The target is a bacterial DUF2442 domain-containing protein.

Target sequence: MLKVKNVIANDDYTLFVELSDGRSGIFDVKPYLEKGVFTQLQDLSYFKQVKPFFCGIVWPNEQDLSADTLVHGLKQVKAA

Starting antibody Fv, numbered sequentially along each chain: VH: EVKLLESGPGLVAPSESLSITCTISGFDLDFSRISWIRQPPGKGLEWLGVIFTEGDTYFNSLFKSRLSITRDNSKSQVFLEMDSLQTDDTAMYYCAKLKFRDMLKYWGQGTSVTVSS VL: EIVMTQSPKFMSTSIGDRVNITCKATQNVDNEDTWYQQKPGQSPQALIFLASKRATGVPARFTGSGSGTDFTLTINNVKSEDLADYFCLQLTQTPLTFGSGTKLEIK

Co-folded model of the target and the binder:
Amino acid sequence: MLKVKNVIANDDYTLFVELSDGRSGIFDVKPYLEKGVFTQLQDLSYFKQVKPFFCGIVWPNEQDLSADTLVHGLKQVKAA
Amino acid sequence: EVKLLESGPGLVAPSESLSITCTISGFDLDFSRISWIRQPPGKGLEWLGVIFTEGDTYFNSLFKSRLSITRDNSKSQVFLEMDSLQTDDTAMYYCAKLKFRDMLKYWGQGTSVTVSS
Amino acid sequence: EIVMTQSPKFMSTSIGDRVNITCKATQNVDNEDTWYQQKPGQSPQALIFLASKRATGVPARFTGSGSGTDFTLTINNVKSEDLADYFCLQLTQTPLTFGSGTKLEIK
């Protein structure tokens, strides 16, 4: 049900995330960068290739984060 | 070569539990989402659920209270558990790889489960 | 949930014919429609993904079209080996939902 409408990777290893229910905000990926399959995200040019997929987001080599995971860590930012 | 193989009990008594193992080869389960689908005899396909690479699960709401999906990446295995089986749970059960580019391209051959006393 | 309404349920056709199978989604699924072939006694095999992209090894006579809510699988120059059930699938939201299927028979 919940989907990611838009995801933008920032240089500081955070993501701006827009969700299908209208919520948006910043998700910090840094806690993940030492975890197994996510270590590839330390390459910033690779990190920036993230796209919305299914009920979450995905990187080209199939690293993923679910929309539920994003919501739990999202620091919400409302448009002014 | 990408392969998935389901292994299950074949016959289950009503009200008992079902356990099916999906064993994969030719790809790294650490980078894989695995979905479960079933097909009752002579009927269409029913999606059961999916497990993400980090273990998050999403279930079809019709089955959510009865389903569990877990993974053991060190054994290249994904497990489907279903409780309280009834005769209308008789079906072919499949595991399939859910990829960003190919969606559900790679399916196992299926394992037949019959619920009968 | 998104319902995929597939038609026809049954089709009898001749070798060399062109067949159209349609799926209509109750909600927008963009291009996230996939088509499967299931021959008797086999598991489903992918034909088309992302509405129009043929899976590896699928003959060019299979084509997919559509976007949003309306999708079509076209089989040109039907061959005897095309005897199968055909299904659409949406992958936009959970639960993933399949069309009810089309049984294609060859006269």
């Amino acid at each position: 049900m919940l989907k990611v409408k838009n995801v933008i990777a920032n240089d500081d290893y955070t993501l701006f995330v827009e969700l299908s229910d209208g919520r948006s905000g910043i998700f910090d990926v840094k806690p993940y960068l030492e975890k197994g399959v996510f270590t590839q995200l330390q390459d910033l040019s690779y990190f920036k290739q993230v796209k919305p997929f299914f009920c979450g987001i995905v990187w080209p080599n199939e690293q993923d984060l679910s929309a539920d995971t994003l919501v739990h860590g999202l620091k919400q930012v409302k448009a002014a | 070569e990408v392969k998935l193989l389901e292994s299950g009990p074949g016959l289950v008594a009503p009200s008992e539990s079902l356990s099916i193992t999906c064993t994969i080869s030719g790809f790294d389960l650490d980078f894989s989402r695995i979905s479960w689908i079933r097909q009752p005899p002579g009927k269409g396909l029913e999606w059961l659920g999916v497990i993400f690479t980090e273990g998050d699960t999403y279930f079809n709401s019709l089955f959510k209270s009865r389903l569990s999906i877990t993974r053991d990446n060190s054994k290249s295995q994904v497990f489907l558990e279903m409780d309280s089986l009834q005769t209308d749970d008789t079906a072919m059960y499949y595991c399939a790889k859910l990829k960003f580019r190919d969606m559900l391209k790679y399916w196992g051959q299926g394992t037949s489960v019959t619920v009968s006393s | 949930e998104i319902v995929m309404t597939q038609s026809p349920k049954f089709m009898s056709t001749s070798i060399g014919d062109r067949v159209n199978i349609t799926c209509k989604a109750t909600q927008n699924v963009d291009n996230e429609d996939t088509w499967y072939q299931q021959k008797p006694g086999q598991s489903p095999q992918a034909l088309i993904f992302l509405a129009s992209k043929r899976a590896t090894g699928v003959p060019a006579r299979f084509t997919g079209s559509g976007s949003g809510t309306d999708f079509t699988l076209t089989i040109n120059n039907v061959k005897s080996e095309d005897l199968a059930d055909y299904f659409c699938l949406q992958l936009t939201q959970t639960p993933l939902t399949f069309g009810s299927g089309t049984k294609l028979e060859i006269k």

All structures and outcomes here are computed predictions, so experiments could tell a different story.

Problem: Light-chain Leu91 only grazes the target's Phe54. What does Leu91Lys do?

Solution: The candidate ranks worse than the starting design, and the model cannot place it with confidence. A charged side chain may be unwelcome so near an aromatic ring.

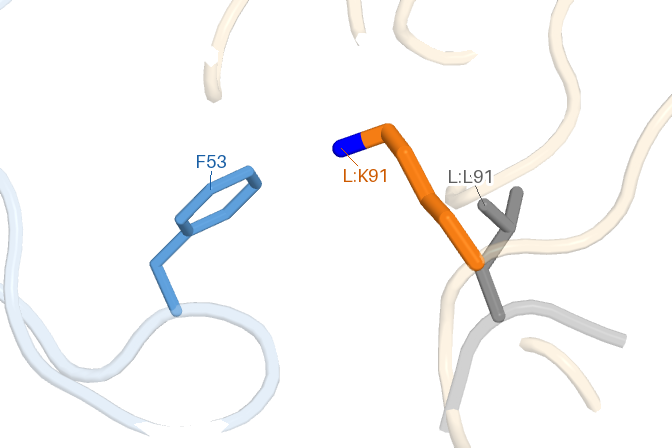
Light-chain Leu91Lys near the target's Phe53, with the old side chain in gray, the new one in orange and the target in blue. These views use one predicted model apiece and draw its polar contacts as dashes; only those that persist from model to model count as bonds in the text.

Problem: Heavy-chain Asp56 hydrogen-bonds to the target's Ser66 and Thr69, while light-chain Leu91 and Leu96 touch its Phe54. How do heavy-chain Asp56Val and light-chain Leu91Asn and Leu96Phe fare together?

Solution: They score far below the start, with no reliable pose. Valine cannot make the aspartate's side-chain hydrogen bonds, but any of the mutations could be responsible.

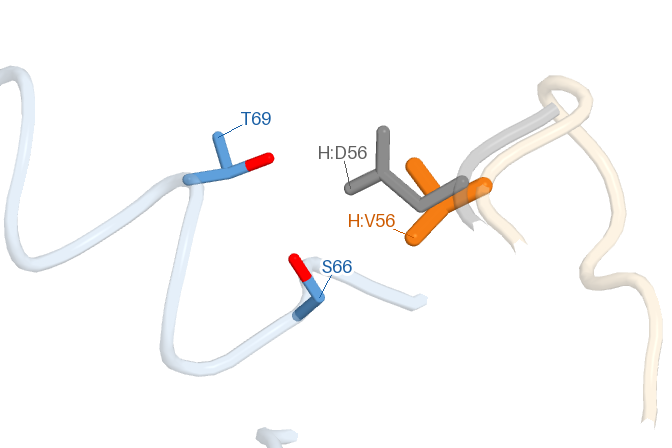
Heavy-chain Asp56Val, overlaid on the earlier pose, with the target's Ser66 and Thr69.

Problem: Heavy-chain Leu98 rests against the target's Phe53 and Phe54. What happens with Leu98Phe?

Solution: This candidate is less likely to bind, by the model, and its placement is uncertain. A rigid ring may be too bulky for the space beside those phenylalanines.

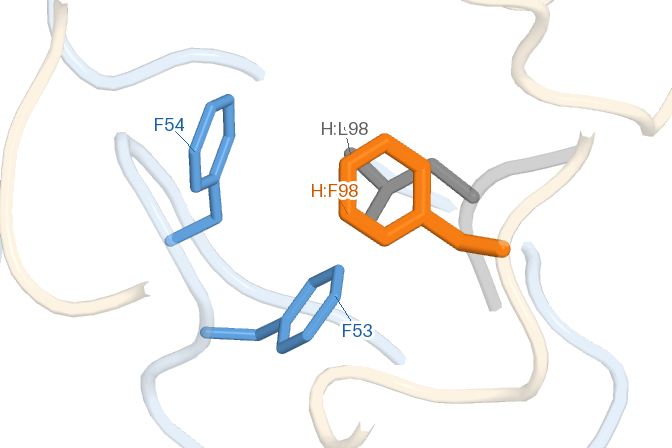
Heavy-chain Leu98Phe, overlaid on the earlier pose, with the target's Phe53 and Phe54.

Problem: Heavy-chain Phe100 lies against the target's Lys51, Phe53 and Val58, and its backbone hydrogen-bonds to Glu62. What if Phe100His is paired with light-chain Leu96Ala, at the contact with the target's Phe54?

Solution: The pair ranks lower. Both mutations reduce hydrophobic surface, but without a dependable pose the cause stays open.

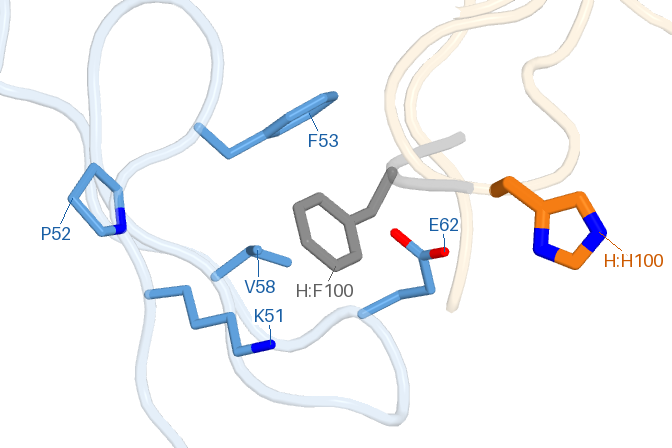
Heavy-chain Phe100His, overlaid on the earlier pose, with the target's Lys51, Phe53, Val58 and Glu62.

Problem: Heavy-chain Phe52 contacts the target's Phe54, Asp64 and Ser66, and light-chain Glu32 has no lasting contact. What comes of heavy-chain Phe52Val and Phe100Gln with light-chain Glu32Lys?

Solution: The candidate ranks far worse, and no convincing complex emerges. Removing two interface rings while reversing a charge leaves too many suspects to choose among.

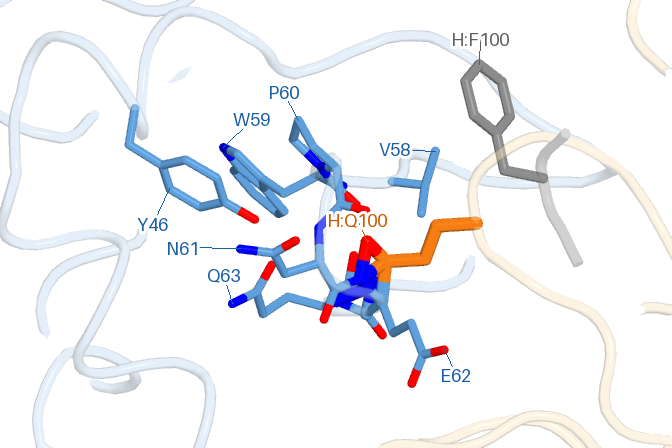
Heavy-chain Phe100Gln with target residues including Val58, Trp59 and Glu62.

Problem: Heavy-chain Thr53 touches and hydrogen-bonds to the target's Asp64. How does Thr53Ile fare alongside Phe100Ser, at the heavy-chain contact with the target's Lys51, Phe53 and Val58?

Solution: This pair ranks better and becomes the running best. Ile53 lies against the target's Glu62 and Asp64, bonding to the latter through its backbone. Ser100 gives up the target's Lys51 but keeps Phe53, Val58 and the backbone bond to Glu62, and adds a side-chain bond to that glutamate. Heavy-chain Phe52 also reaches the target's Leu65. Either the added packing or the new hydrogen bond could explain the gain.

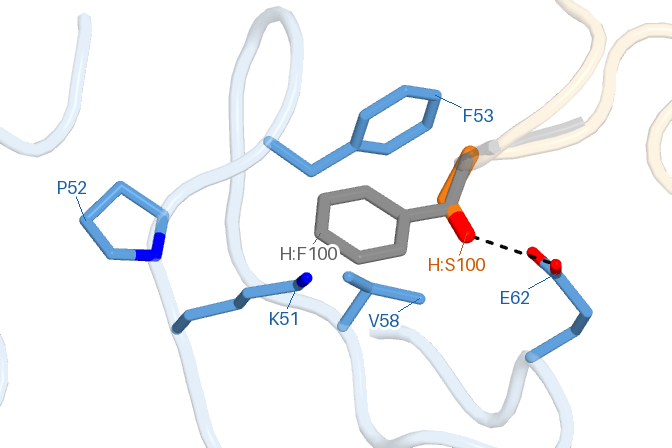
Heavy-chain Phe100Ser with the target's Lys51, Phe53, Val58 and Glu62.

Problem: What does Leu98Met do at the heavy-chain contact with the target's Phe53 and Phe54?

Solution: It ranks about level with the running best and is not kept. Methionine touches the same rings, suggesting that a flexible aliphatic chain fits where phenylalanine struggles.

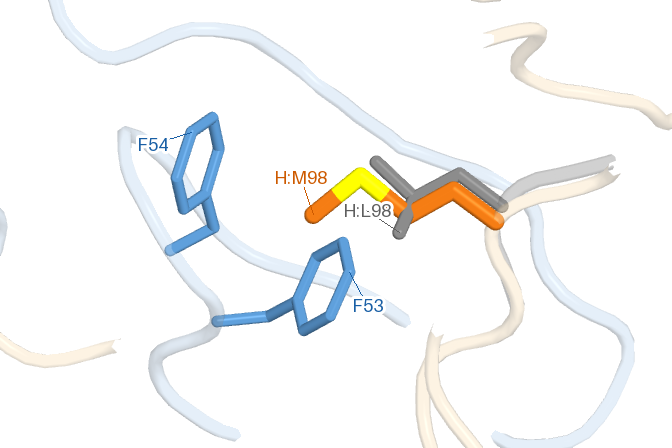
Heavy-chain Leu98Met with the target's Phe53 and Phe54.

Problem: Heavy-chain Asp30 brushes the target's Val37, heavy-chain Ser100 bonds to its Glu62, and light-chain Leu96 meets its Phe54. What follows from heavy-chain Asp30Thr and Ser100Thr plus light-chain Leu96Lys?

Solution: The candidate scores far below the running best and has no trustworthy pose. Lysine again brings charge toward the target's Phe54, a plausible cause that this combination cannot isolate.

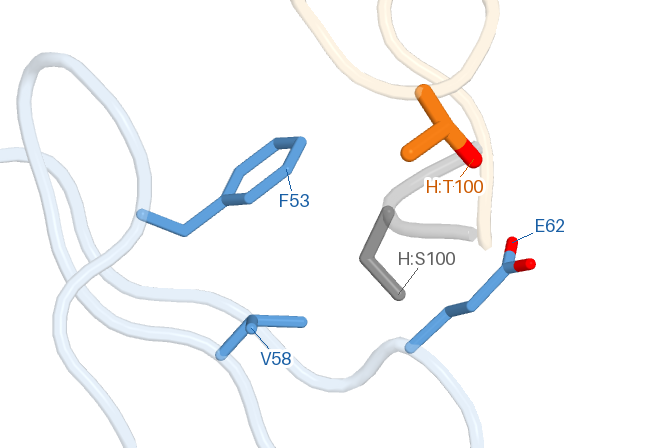
Heavy-chain Ser100Thr with the target's Phe53, Val58 and Glu62.

Problem: The backbone of light-chain Thr92 hydrogen-bonds to the target's Lys3. How does Thr92Pro fare with heavy-chain Asp56Phe and Leu98Phe, which alter the contacts with the target's Ser66 and Thr69 and with its Phe53 and Phe54, respectively?

Solution: The model finds this candidate far less likely to bind and cannot settle on a pose. Leu98Phe already hurts alone, while lost aspartate bonds and a proline-constrained backbone may add to the cost.

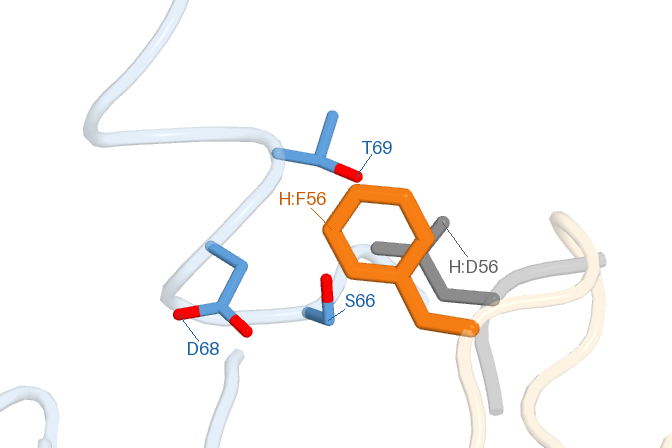
Heavy-chain Asp56Phe with the target's Ser66, Asp68 and Thr69.

Problem: Heavy-chain Glu54 touches the target's Phe38, Asp64 and Leu65 and hydrogen-bonds to Ser66 and Thr69. Its backbone bonds to Asp64, whose negative charge lies close to its own. What does Glu54Leu do?

Solution: It ranks far better and is carried forward as the running best. Leu54 settles against the target's Tyr32 and Phe38, and neighboring Ile53 picks up the target's Phe38 and Gln63. Relieving charge repulsion and covering an aromatic patch apparently outweigh the lost hydrogen bonds.

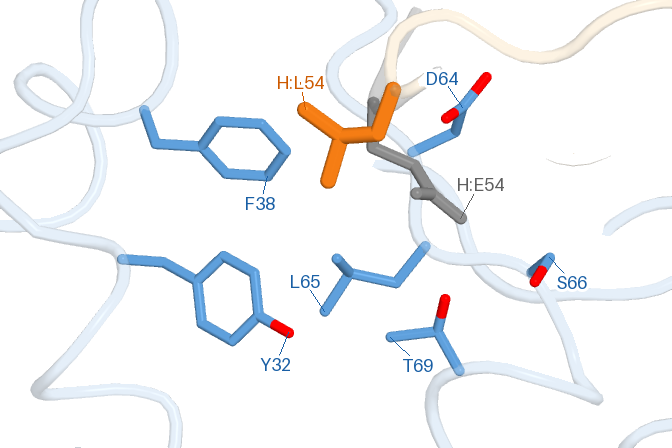
Heavy-chain Glu54Leu with the target's Tyr32, Phe38, Asp64, Ser66 and Thr69.

Problem: Heavy-chain Ser100 touches the target's Phe53 and Val58 and bonds to Glu62 through both backbone and side chain. What is the effect of Ser100Gly?

Solution: The candidate ranks far lower. Gly100 keeps only the backbone bond. Heavy-chain Phe52 and Arg101 now touch the target's Phe53, while heavy-chain Val50 loses its Phe54. Serine's hydroxyl and packing probably matter, and glycine may also loosen the loop.

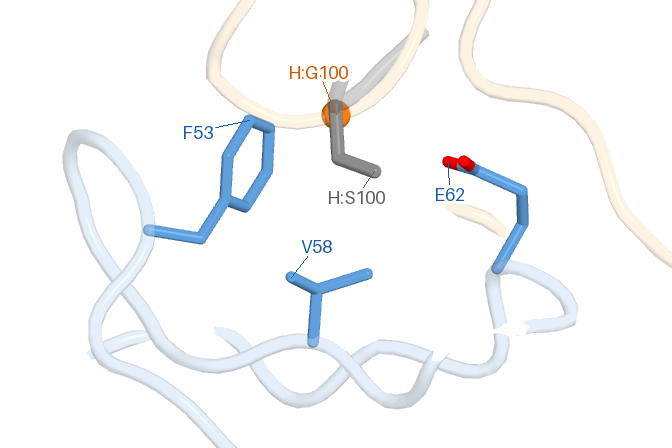
Heavy-chain Ser100Gly with the target's Phe53, Val58 and Glu62.

Problem: Heavy-chain Phe52 now spans the target's Phe54, Cys55 and Asp64 through Ser66, while light-chain Gln93 skims its Met1. What happens with heavy-chain Phe52Met and light-chain Gln93Asp?

Solution: The ranking hardly moves, and the running best stands. Met52 keeps only the target's Phe54 and Asp64, Asp93 leans on its Met1, and heavy-chain Tyr58 loses a bond to the backbone of its Asp68. These changes may cancel or simply matter little.

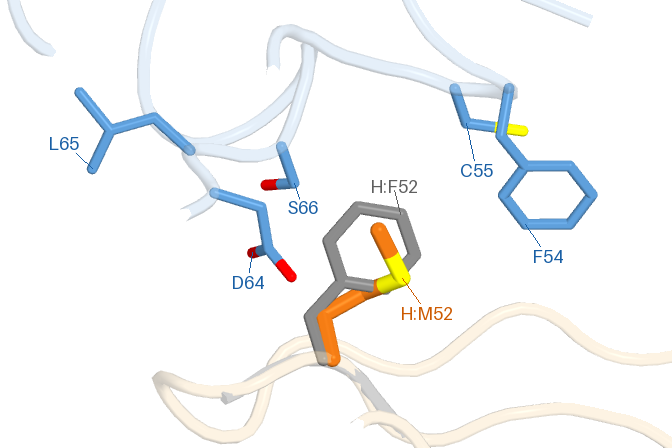
Heavy-chain Phe52Met with the target's Phe54, Cys55, Asp64, Leu65 and Ser66.

Problem: Heavy-chain Arg33 touches the target's Phe53, forms salt bridges with Glu62 and Asp64, and bonds to the Glu62 backbone. How does Arg33Lys compare?

Solution: Lysine scores below arginine. It keeps the target's Phe53 and the Asp64 salt bridge but loses both links to Glu62, which heavy-chain Lys99 now touches. Arginine's broad guanidinium group seems able to span both acids where a single amine cannot.

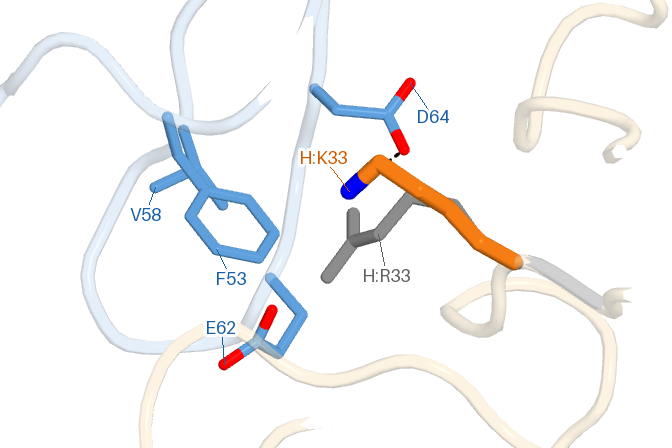
Heavy-chain Arg33Lys with the target's Phe53, Val58, Glu62 and Asp64.

Problem: What does heavy-chain Phe52Met do alone, replacing the ring that spans the target's Phe54, Cys55 and Asp64 through Ser66?

Solution: It ranks much the same and is not adopted. Contacts again narrow to the target's Phe54 and Asp64, and heavy-chain Tyr58 again loses its bond to the Asp68 backbone. The ring's extra reach appears dispensable, and the earlier light-chain Gln93Asp seems to add little.

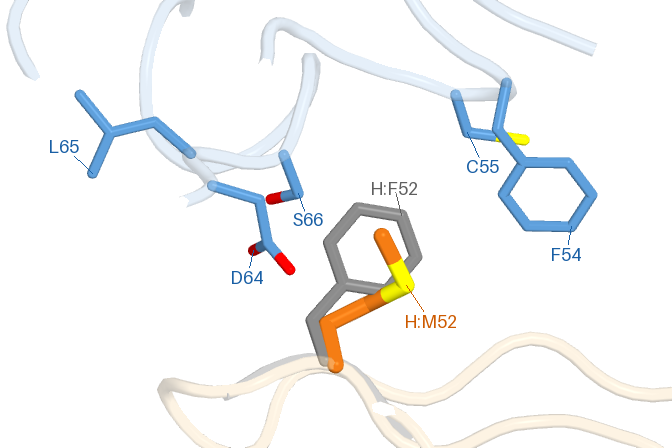
Heavy-chain Phe52Met with the target's Phe54, Cys55 and Asp64 through Ser66.

Problem: Heavy-chain Phe31 rests on the target's Val37, and heavy-chain Phe52 and light-chain Leu96 both touch its Phe54. How do heavy-chain Phe31Ile and Phe52Met fare with light-chain Leu96Ala?

Solution: The candidate ranks higher and takes over as the running best. Ile31 keeps the target's Val37 and adds Glu62 and Gln63, while Met52 contacts Cys55 and Asp64. Ala96 still touches the target's Phe54, now joined more firmly by light-chain Leu91. Since Phe52Met is neutral alone, the gain probably involves the other mutations. Leu96Ala also appears in an earlier, lower-ranked pair, so its effect may depend on context.

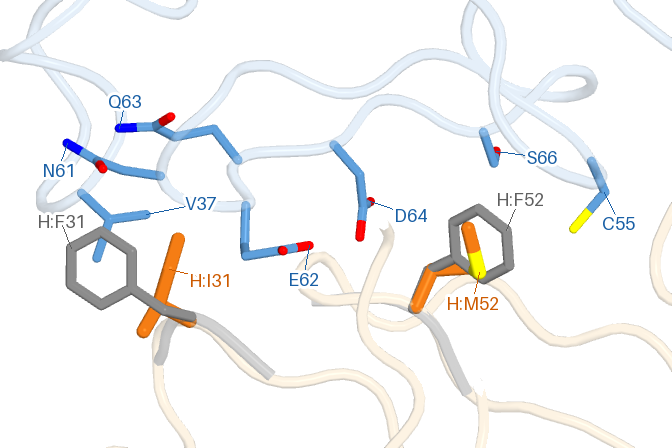
Heavy-chain Phe52Met and Phe31Ile with the target's Val37, Cys55, Glu62, Gln63 and Asp64.

Problem: In the heavy chain, Ile31 meets the target's Val37, Glu62 and Gln63, Ile53 meets its Phe38, Gln63 and Asp64, and Ser100 its Phe53, Val58 and Glu62. What do Ile31Asn, Ile53Thr and Ser100Glu do together?

Solution: They rank far worse. Asn31 keeps the target's Val37 and bonds to its Asn61 backbone, Thr53 retreats to Asp64, and Glu100 retains only the backbone bond to Glu62. Heavy-chain Arg33 loses its bond to the Glu62 backbone, and heavy-chain Leu98 and light-chain Thr94 lose the target's Phe54 and Cys55, respectively. New hydrogen bonds seem not to repay the lost packing, and another acid near Glu62 may hurt, though no mutation is isolated.

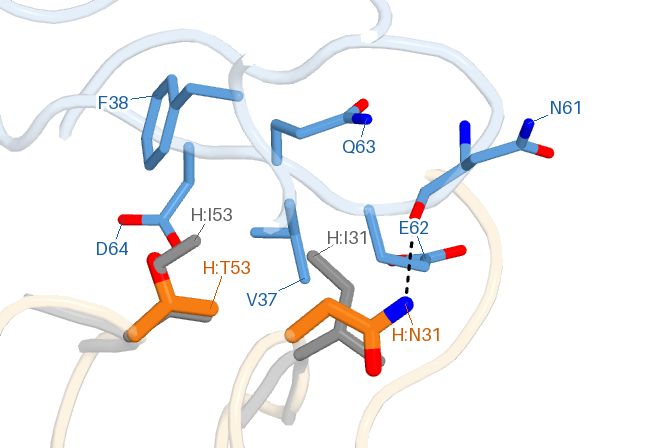
Heavy-chain Ile53Thr and Ile31Asn with the target's Val37, Phe38 and Asn61 through Asp64.

The overall best design carries heavy-chain Phe31Ile, Phe52Met, Thr53Ile, Glu54Leu and Phe100Ser with light-chain Leu96Ala. It ranks far above the start, with a confidently predicted interface.

Final sequence: VH: EVKLLESGPGLVAPSESLSITCTISGFDLDISRISWIRQPPGKGLEWLGVIMILGDTYFNSLFKSRLSITRDNSKSQVFLEMDSLQTDDTAMYYCAKLKSRDMLKYWGQGTSVTVSS VL: EIVMTQSPKFMSTSIGDRVNITCKATQNVDNEDTWYQQKPGQSPQALIFLASKRATGVPARFTGSGSGTDFTLTINNVKSEDLADYFCLQLTQTPATFGSGTKLEIK

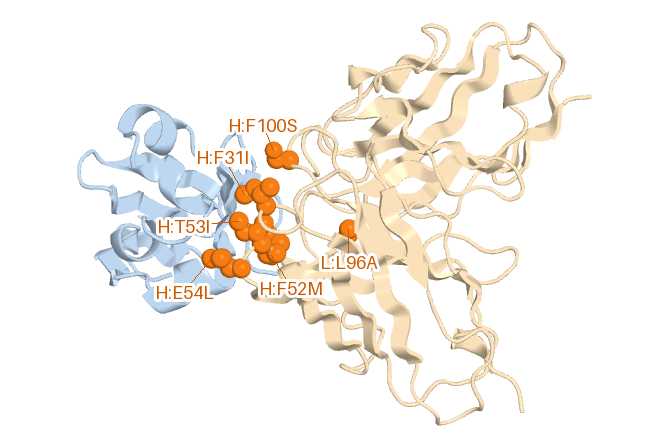
The whole final complex, with the target in pale blue, the binder in pale orange and the changed side chains as orange spheres.

The predictions favor aliphatic side chains on this target's aromatic patches. Heavy-chain Leu54 and Ile53 cover the patch formed by Tyr32 and Phe38, with Ile31 on nearby Val37. Leucine or methionine at heavy-chain 98 suits the target's Phe53 and Phe54, and heavy-chain Trp47 and light-chain Leu91, Thr94 and Ala96 also gather around Phe54. Heavy-chain 52 accepts phenylalanine or methionine.

The favored polar partners are specific: heavy-chain Arg33 bridges the target's Glu62 and Asp64, and the small hydroxyl side chain of heavy-chain Ser100 bonds to Glu62. The best design also keeps heavy-chain Asp56 on the target's Ser66 and Thr69, heavy-chain Tyr58 on its Ala67 and Asp68, and the light-chain Thr92 backbone on its Lys3, though none is tested alone.

The model disfavors glutamate at heavy-chain 54 beside the target's Asp64, lysine at light-chain 91 or heavy-chain 33, phenylalanine at heavy-chain 98 and glycine at heavy-chain 100.